# Designing a minibinder for an aminoglycoside acetyltransferase

How can a small protein hold on to a surface that mixes strand backbone, oily side chains and charges? Polar groups that give up water need new partners, while nonpolar groups need neighbours of matching shape. This is the problem posed by our target, aminoglycoside 6'-N-acetyltransferase from Bacillaceae.

Target sequence: MIYQTGPLSVRLLKRSDNLLLQKWLSDPAVLEFYEGRDRPFDLKSVNQKFFDRDDGVKRCLVEYEGAGIGYIQFYELDEETRELYGYSDFIGTVYGTDQFISETEYWNKGIGTLLVKAMADYLLHKKQAGNADYT

Starting binder, 90 residues: QPLLGFKNNPDLGFMQGVPILIDPDSGTYKIILPVDDDDEDEDELIELAEELLEDIVESLKKRNPGIKIINPKVTKEDDNLVLEFKVVPQ

Folding the sequences together gives this model.
């Protein structure tokens, strides 16, 4: 469990979530927003993109009342990315976050904004509590 | 750093590259929210971002009663709203 706020929860991916991710990344309604790709993801591509990686990215499932509805990931920016974003001079940790809501009945309900708020609160709380090994 | 490859659509919950900057030594914290540059009502967007920042600050104080939040503010810089504040110990 990364965090929970009301009916919304975020947890690390487990391997069996690959089927749900494949469902979402094969859904034309979701793929409409995917730049540069017009083909559904097969399970091999899902495994390669979300599971068979060793890059320090925390990849998470978004759940609403226990049902998976989307995805969020967070990571420390590496030196190259910090330079690209103009944060080379910032003393401290810069996190990047990326998210999508993929069960369409959960669109237009403010959940995207709630996820940003909850993730920011989680990361700020962990740094304020002095958990430096995570950050 | 891999992006997911989705277009941003905040109303649908598609957000890529939302930076959160944390410097516990100086107590400086920033959240950078991309916005549509052609939005008609900048004051309304700033007001909404101020409400979000207030919620974040209140949640942080509730979880960490030994801290004080100073100078919370929202500014618009290019195509971003910058939410920032400082944290100091009580």
């Amino acid at each position: 469990m990364i965090y929970q706020t009301g009916p919304l929860s975020v947890r690390l991916l487990k391997r069996s979530d690959n089927l749900l991710l494949q469902k979402w990344l094969s859904d034309p309604a979701v793929l409409e927003f995917y730049e540069g790709r017009d083909r559904p993801f097969d399970l091999k591509s899902v495994n390669q993109k979300f599971f068979d990686r060793d890059d320090g990215v925390k990849r998470c499932l978004v759940e609403y009342e226990g049902a998976g509805i989307g995805y969020i990931q967070f990571y420390e920016l590496d030196e190259e990315t910090r330079e690209l974003y103009g944060y080379s001079d910032f003393i401290g940790t810069v996190y990047g976050t990326d998210q999508f809501i993929s069960e369409t009945e959960y669109w237009n309900k403010g959940i995207g904004t709630l996820l940003v708020k909850a993730m920011a609160d989680y990361l700020l709380h962990k740094k304020q509590a002095g958990n430096a090994d995570y950050t | 750093q891999p992006l997911l490859g989705f277009k941003n659509n905040p109303d649908l919950g598609f957000m890529q590259g939302v930076p959160i900057l944390i410097d516990p030594d100086s107590g400086t914290y920033k959240i950078i929210l991309p916005v549509d540059d052609d939005d008609e009502d900048e004051d309304e967007l700033i007001e909404l971002a101020e409400e979000l920042l207030e919620d974040i600050v209140e949640s942080l104080k509730k979880r960490n009663p030994g801290i004080k939040i100073i100078n919370p503010k929202v500014t618009k810089e290019d195509d971003n709203l910058v939410l920032e504040f400082k944290v100091v110990p009580q």

Every structure and outcome here is a computed prediction, with no assay behind it.

At the start, the binder's second strand pairs with the backbone of target T93, Y95 and T97. Its opening loop and first strand meet target F33, F100 and W107, and its helix lies beside target K117, D121 and L124.

## Round 1: I20P/L21F

What do proline and phenylalanine do to the binder's second strand? The design ranks far worse than the start and is dropped. Binder I20 normally shares a backbone hydrogen bond with target Y95 and touches A120, while binder L21 meets target Y87, F90 and V94. The variant has no reliable pose, but proline, lacking an amide hydrogen, plausibly disrupts strand pairing.

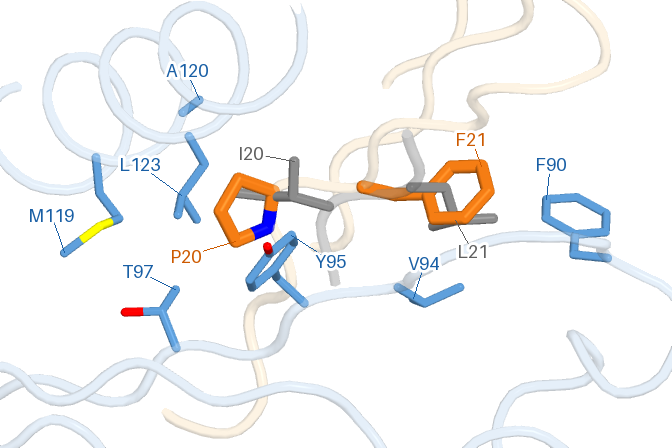
I20P/L21F near target F90, V94, Y95 and A120, with old side chains gray, new ones orange and target residues blue. Throughout, dashed lines are the polar contacts of just the one model drawn; the description keeps to bonds found in a majority of the models.

## Round 2: F14L

How does leucine compare with phenylalanine in the first strand? It scores above the start, making this the running best. Binder L14 keeps target F33 and F100 but gives up W107, which now hydrogen-bonds to the backbone of binder L12. The smaller side chain may let that loop settle differently.

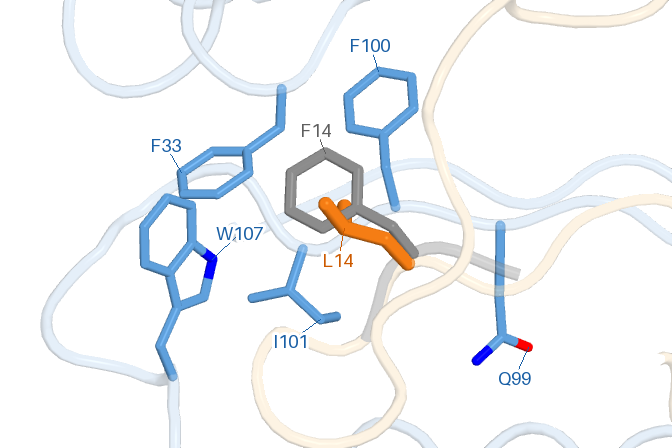
F14L among target F33, F100 and W107.

## Round 3: L33R/I56R

What if arginines enter the third strand and the helix? By the model, binding becomes far less likely, and neither stays. Binder L33 only grazes target V116, and binder I56 rests against target K117. The variant cannot be placed confidently; perhaps the charges disturb nonpolar packing between the binder's helix and sheet.

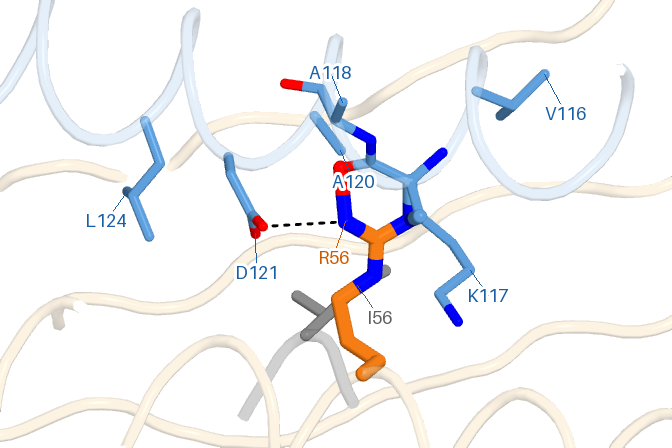
I56R near target K117, A120, D121 and L124.

## Round 4: L52R

And a lone arginine elsewhere on the helix? It scores far below the running best and is discarded. Binder L52 lies against target T113 and K117, whereas arginine yields no dependable pose. A positive charge beside that lysine is a likely cause.

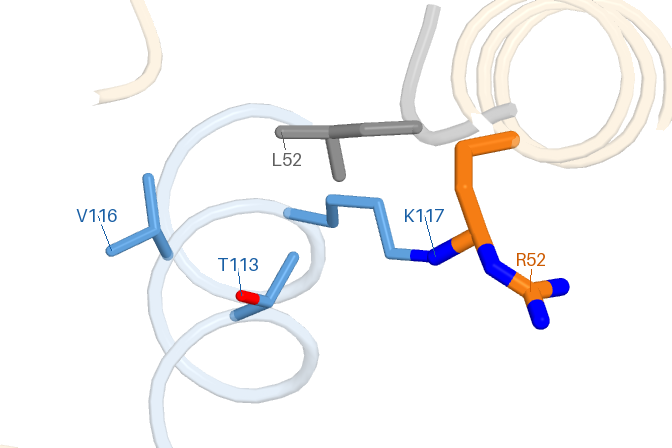
L52R beside target T113, V116 and K117.

## Round 5: I32L/R63Y

What comes of leucine in the third strand and tyrosine late in the helix? The pair ranks worse and is set aside. Binder L32 engages target Y87 more fully than isoleucine does, but binder Y63 merely brushes target H125, forfeiting arginine's salt bridge to target D121. That loss probably outweighs the added packing, though the replacements are not separated.

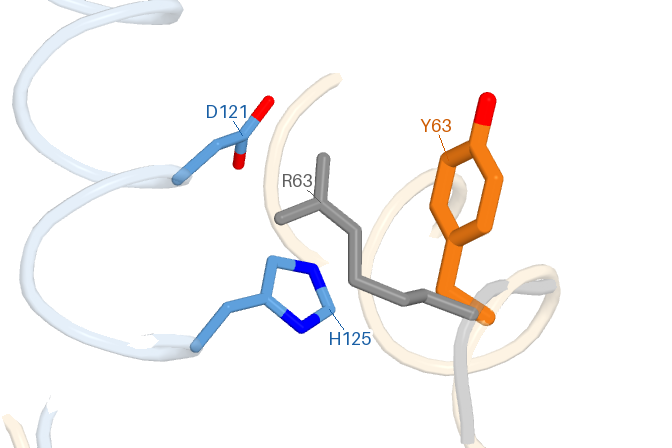
R63Y beside target D121 and H125.

## Round 6: I22T/V88I

How do threonine in the second strand and isoleucine in the sixth fare? They are predicted to be harmless, and the running best stands. Binder T22 loses isoleucine's contacts with target L123 and L124, but keeps the strand pairing and adds a hydrogen bond to the backbone of target T93, possibly an even trade. Binder position 88 has no lasting target contact either way.

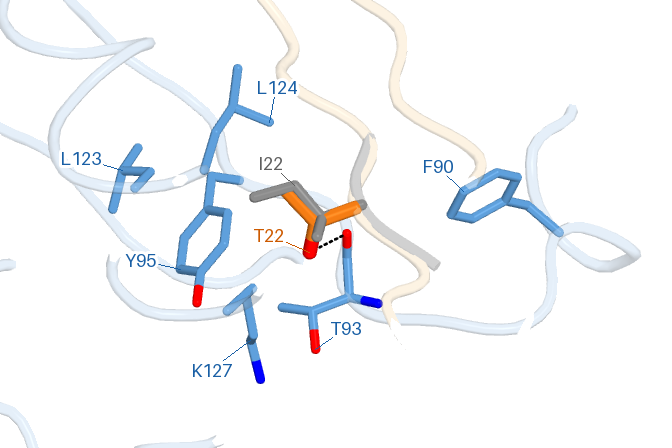
I22T near target T93, Y95, L123 and L124.

## Round 7: P10A/L52W

What about alanine in the loop with tryptophan on the helix? This design scores below the running best and is not kept. Binder position 10 skims the target in both forms. Binder W52 retains target T113 and K117 and adds V116, while binder I20 loses target M119. These contacts do not clearly explain the decline.

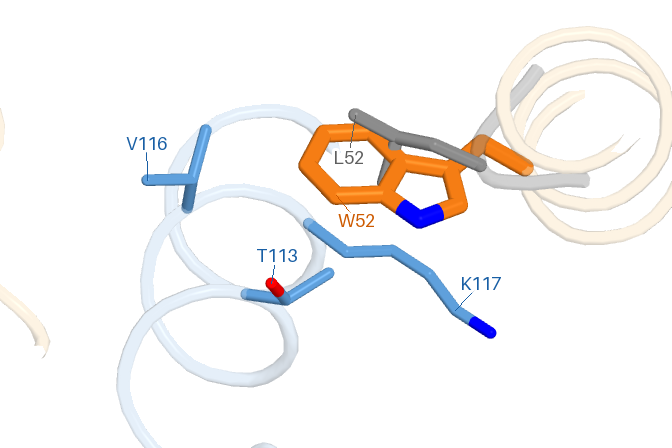
L52W beside target T113, V116 and K117.

## Round 8: G17Q/L21F

What happens when a loop glycine becomes glutamine and a strand leucine becomes phenylalanine? The pair is predicted to be helpful, and both join the running best. Binder Q17 preserves the backbone bonds to target T97 and D98 while reaching target Y85 through packing and a hydrogen bond. Binder F21 has leucine's target partners, Y87, F90 and V94. Either replacement could contribute.

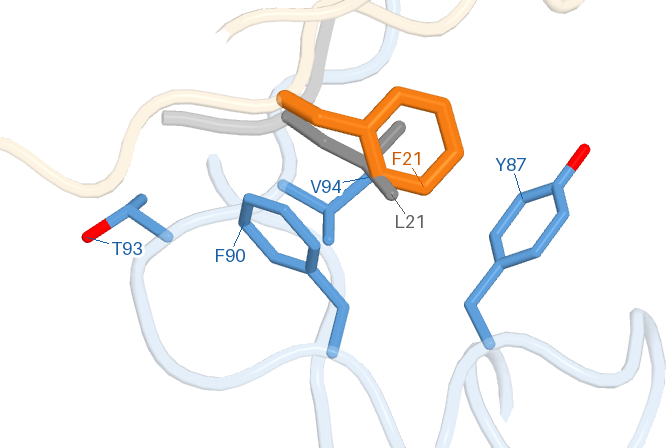
L21F among target Y87, F90 and V94.

## Round 9: L14F/P19V

Suppose phenylalanine returns to position 14 as valine enters the second strand? The design ranks better, and both are carried forward. Binder F14 regains target W107, and binder V19, like proline, touches target Y87, although binder Q17 loses target Y85. Since leucine was preferred at 14 when tested alone, valine's affinity for strand geometry is a plausible, unisolated explanation of the predicted gain.

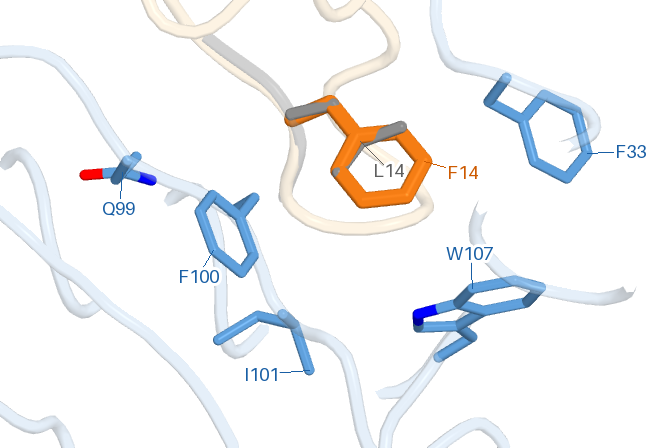
L14F among target F33, F100 and W107.

## Round 10: F21L

What does restoring leucine at 21 do? It scores about level with the running best, so F21 remains. Both side chains meet target Y87, F90 and V94, suggesting that in this background the patch does not require an aromatic partner.

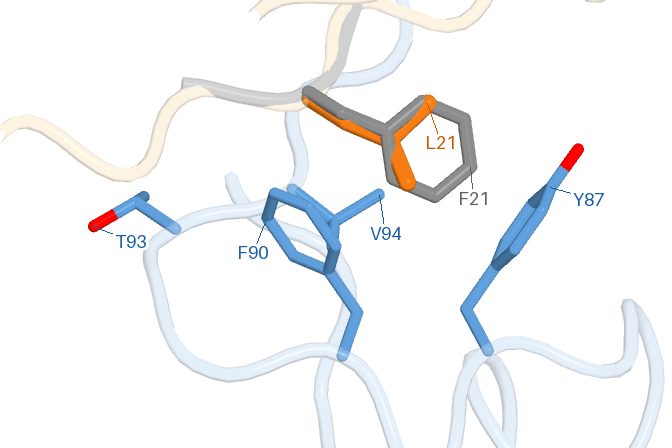
F21L among target Y87, F90 and V94.

## Round 11: L60F/N64Q

How do phenylalanine and glutamine fare around the helix's end? The model finds binding more likely, and both enter the running best. Binder F60 keeps target L124 and adds H125, while binder I20 gains target L123 and L124. Binder Q64 lacks even asparagine's faint contact with target Q128. Fuller packing along the target helix may explain the gain, though neither replacement is tested alone.

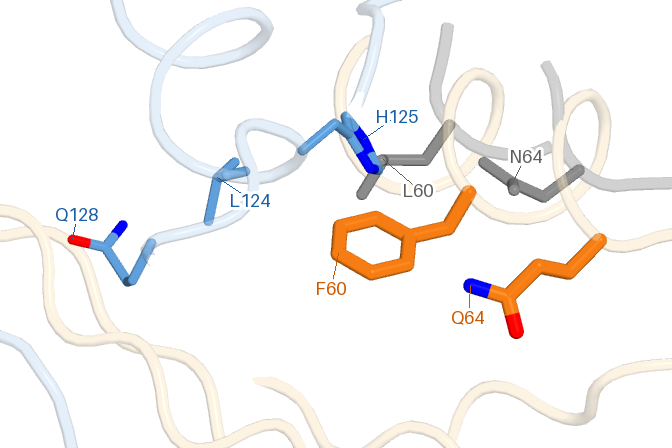
L60F/N64Q near target L124, H125 and Q128.

## Round 12: F6W/V19S

What follows from a larger loop ring and a small polar strand residue? The ranking hardly moves, and neither is adopted. Binder F6 nestles among target L25, V30, F33, Y34 and F100, whereas tryptophan only grazes F33. Binder S19 also loosens valine's contact with target Y87. The contacts leave this tolerance unexplained.

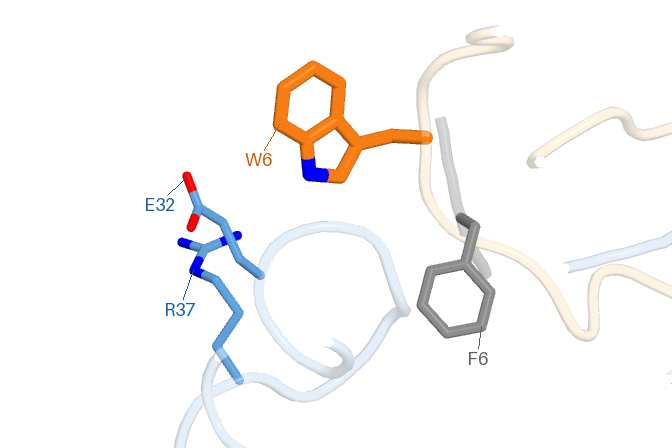
F6W near target E32 and R37, with the old binder laid onto the new pose.

## Round 13: F14E/F60L

What if position 14 takes glutamate while 60 reverts to leucine? The pair is predicted to be harmful and is dropped. The pose shifts: binder E14 leaves target F33, F100 and W107 for a glancing contact with Y34, and binder L60 leaves target L124 and H125. A charge probably suits the aromatic patch poorly, but the reversion may share the blame.

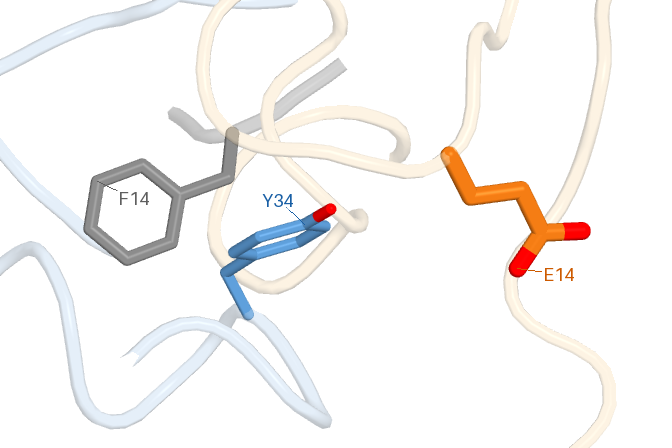
F14E near target Y34, with the old binder laid onto the new pose.

## Round 14: E51D

Does the length of this helix acid matter? Aspartate ranks about the same, so E51 stays. The shorter side chain gives up glutamate's salt bridge with target K117 and scarcely reaches it, suggesting that this bridge contributes little.

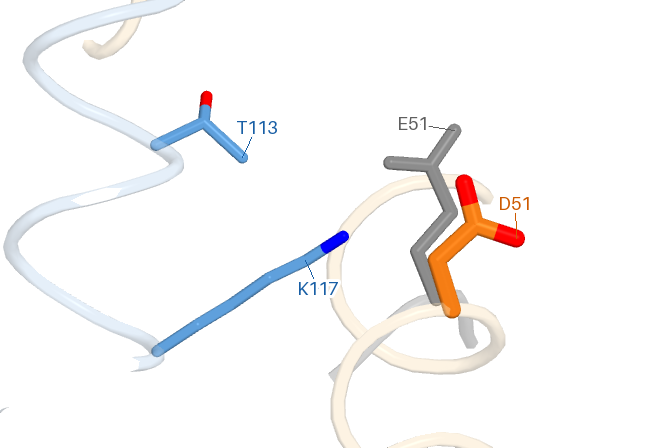
E51D beside target T113 and K117.

## Round 15: F14M/S59Y

How does methionine at 14 combine with tyrosine on the helix? Binding is less likely, by the model, and the running best holds. Binder M14 keeps target F33, F100 and W107. Binder Y59 rests against target D121 and bonds to target T5, but loses serine's hydrogen bonds to target D121 and H125. That makes tyrosine the likelier, though unproven, cause.

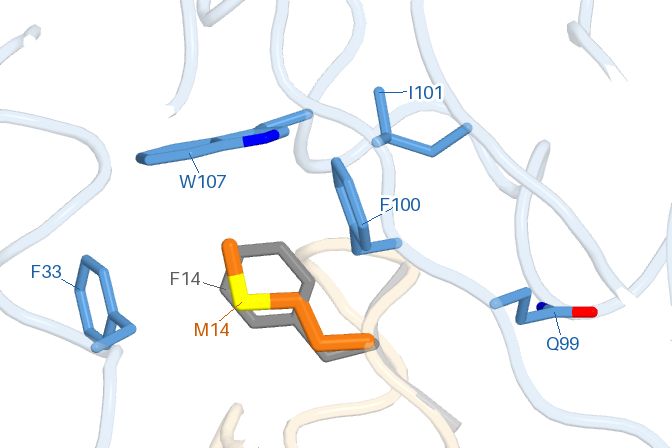
F14M among target F33, F100 and W107.

## Round 16: L4Y/F6Y

What do tyrosines bring to the opening loop? They score about the same and are not retained. Binder Y4 leaves leucine's site around target Y71 and F100, and binder L3 picks up those residues, perhaps compensating. Of phenylalanine's target partners, binder Y6 keeps only Y34, but it bonds to the backbone of target Q99.

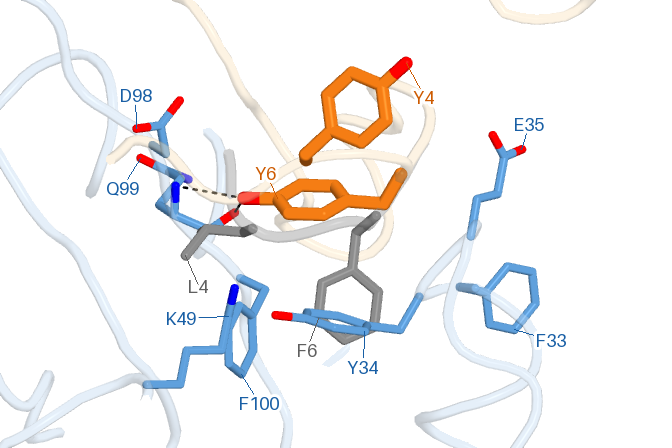
L4Y/F6Y near target Y34, E35, Q99 and F100.

## What the target wants

The overall best comes from round 11 and carries G17Q/P19V/L21F/L60F/N64Q. It ranks far better than the start, with a confidently predicted interface.

Final sequence: QPLLGFKNNPDLGFMQQVVIFIDPDSGTYKIILPVDDDDEDEDELIELAEELLEDIVESFKKRQPGIKIINPKVTKEDDNLVLEFKVVPQ

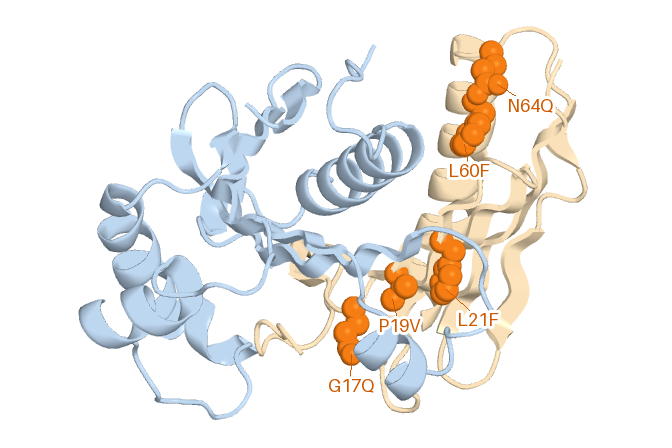
The final complex, with the target pale blue, the binder pale orange and side chains that differ from the start as orange spheres.

The predictions favor intact backbone pairing from binder positions 15, 17, 18, 20 and 22 to the target strand spanning T93 to Q99. Around it, they favor nonpolar binder side chains: leucine or phenylalanine at 14 against target F33 and F100, isoleucine at 20, and leucine or phenylalanine at 21 against target Y87, F90 and V94.

On the binder helix, the favored combination is L52 beside target K117, F60 against target L124 and H125, and small, polar S59 with positive R63 facing target D121. Binder positions 4, 6, 19, 22 and 51 appear more forgiving.

The predictions disfavor arginine at binder position 52. They also caution against proline at 20, glutamate at 14, arginine at 33 or 56, tryptophan at 52, and tyrosine at 59 or 63, although each of those warnings rests on a paired replacement.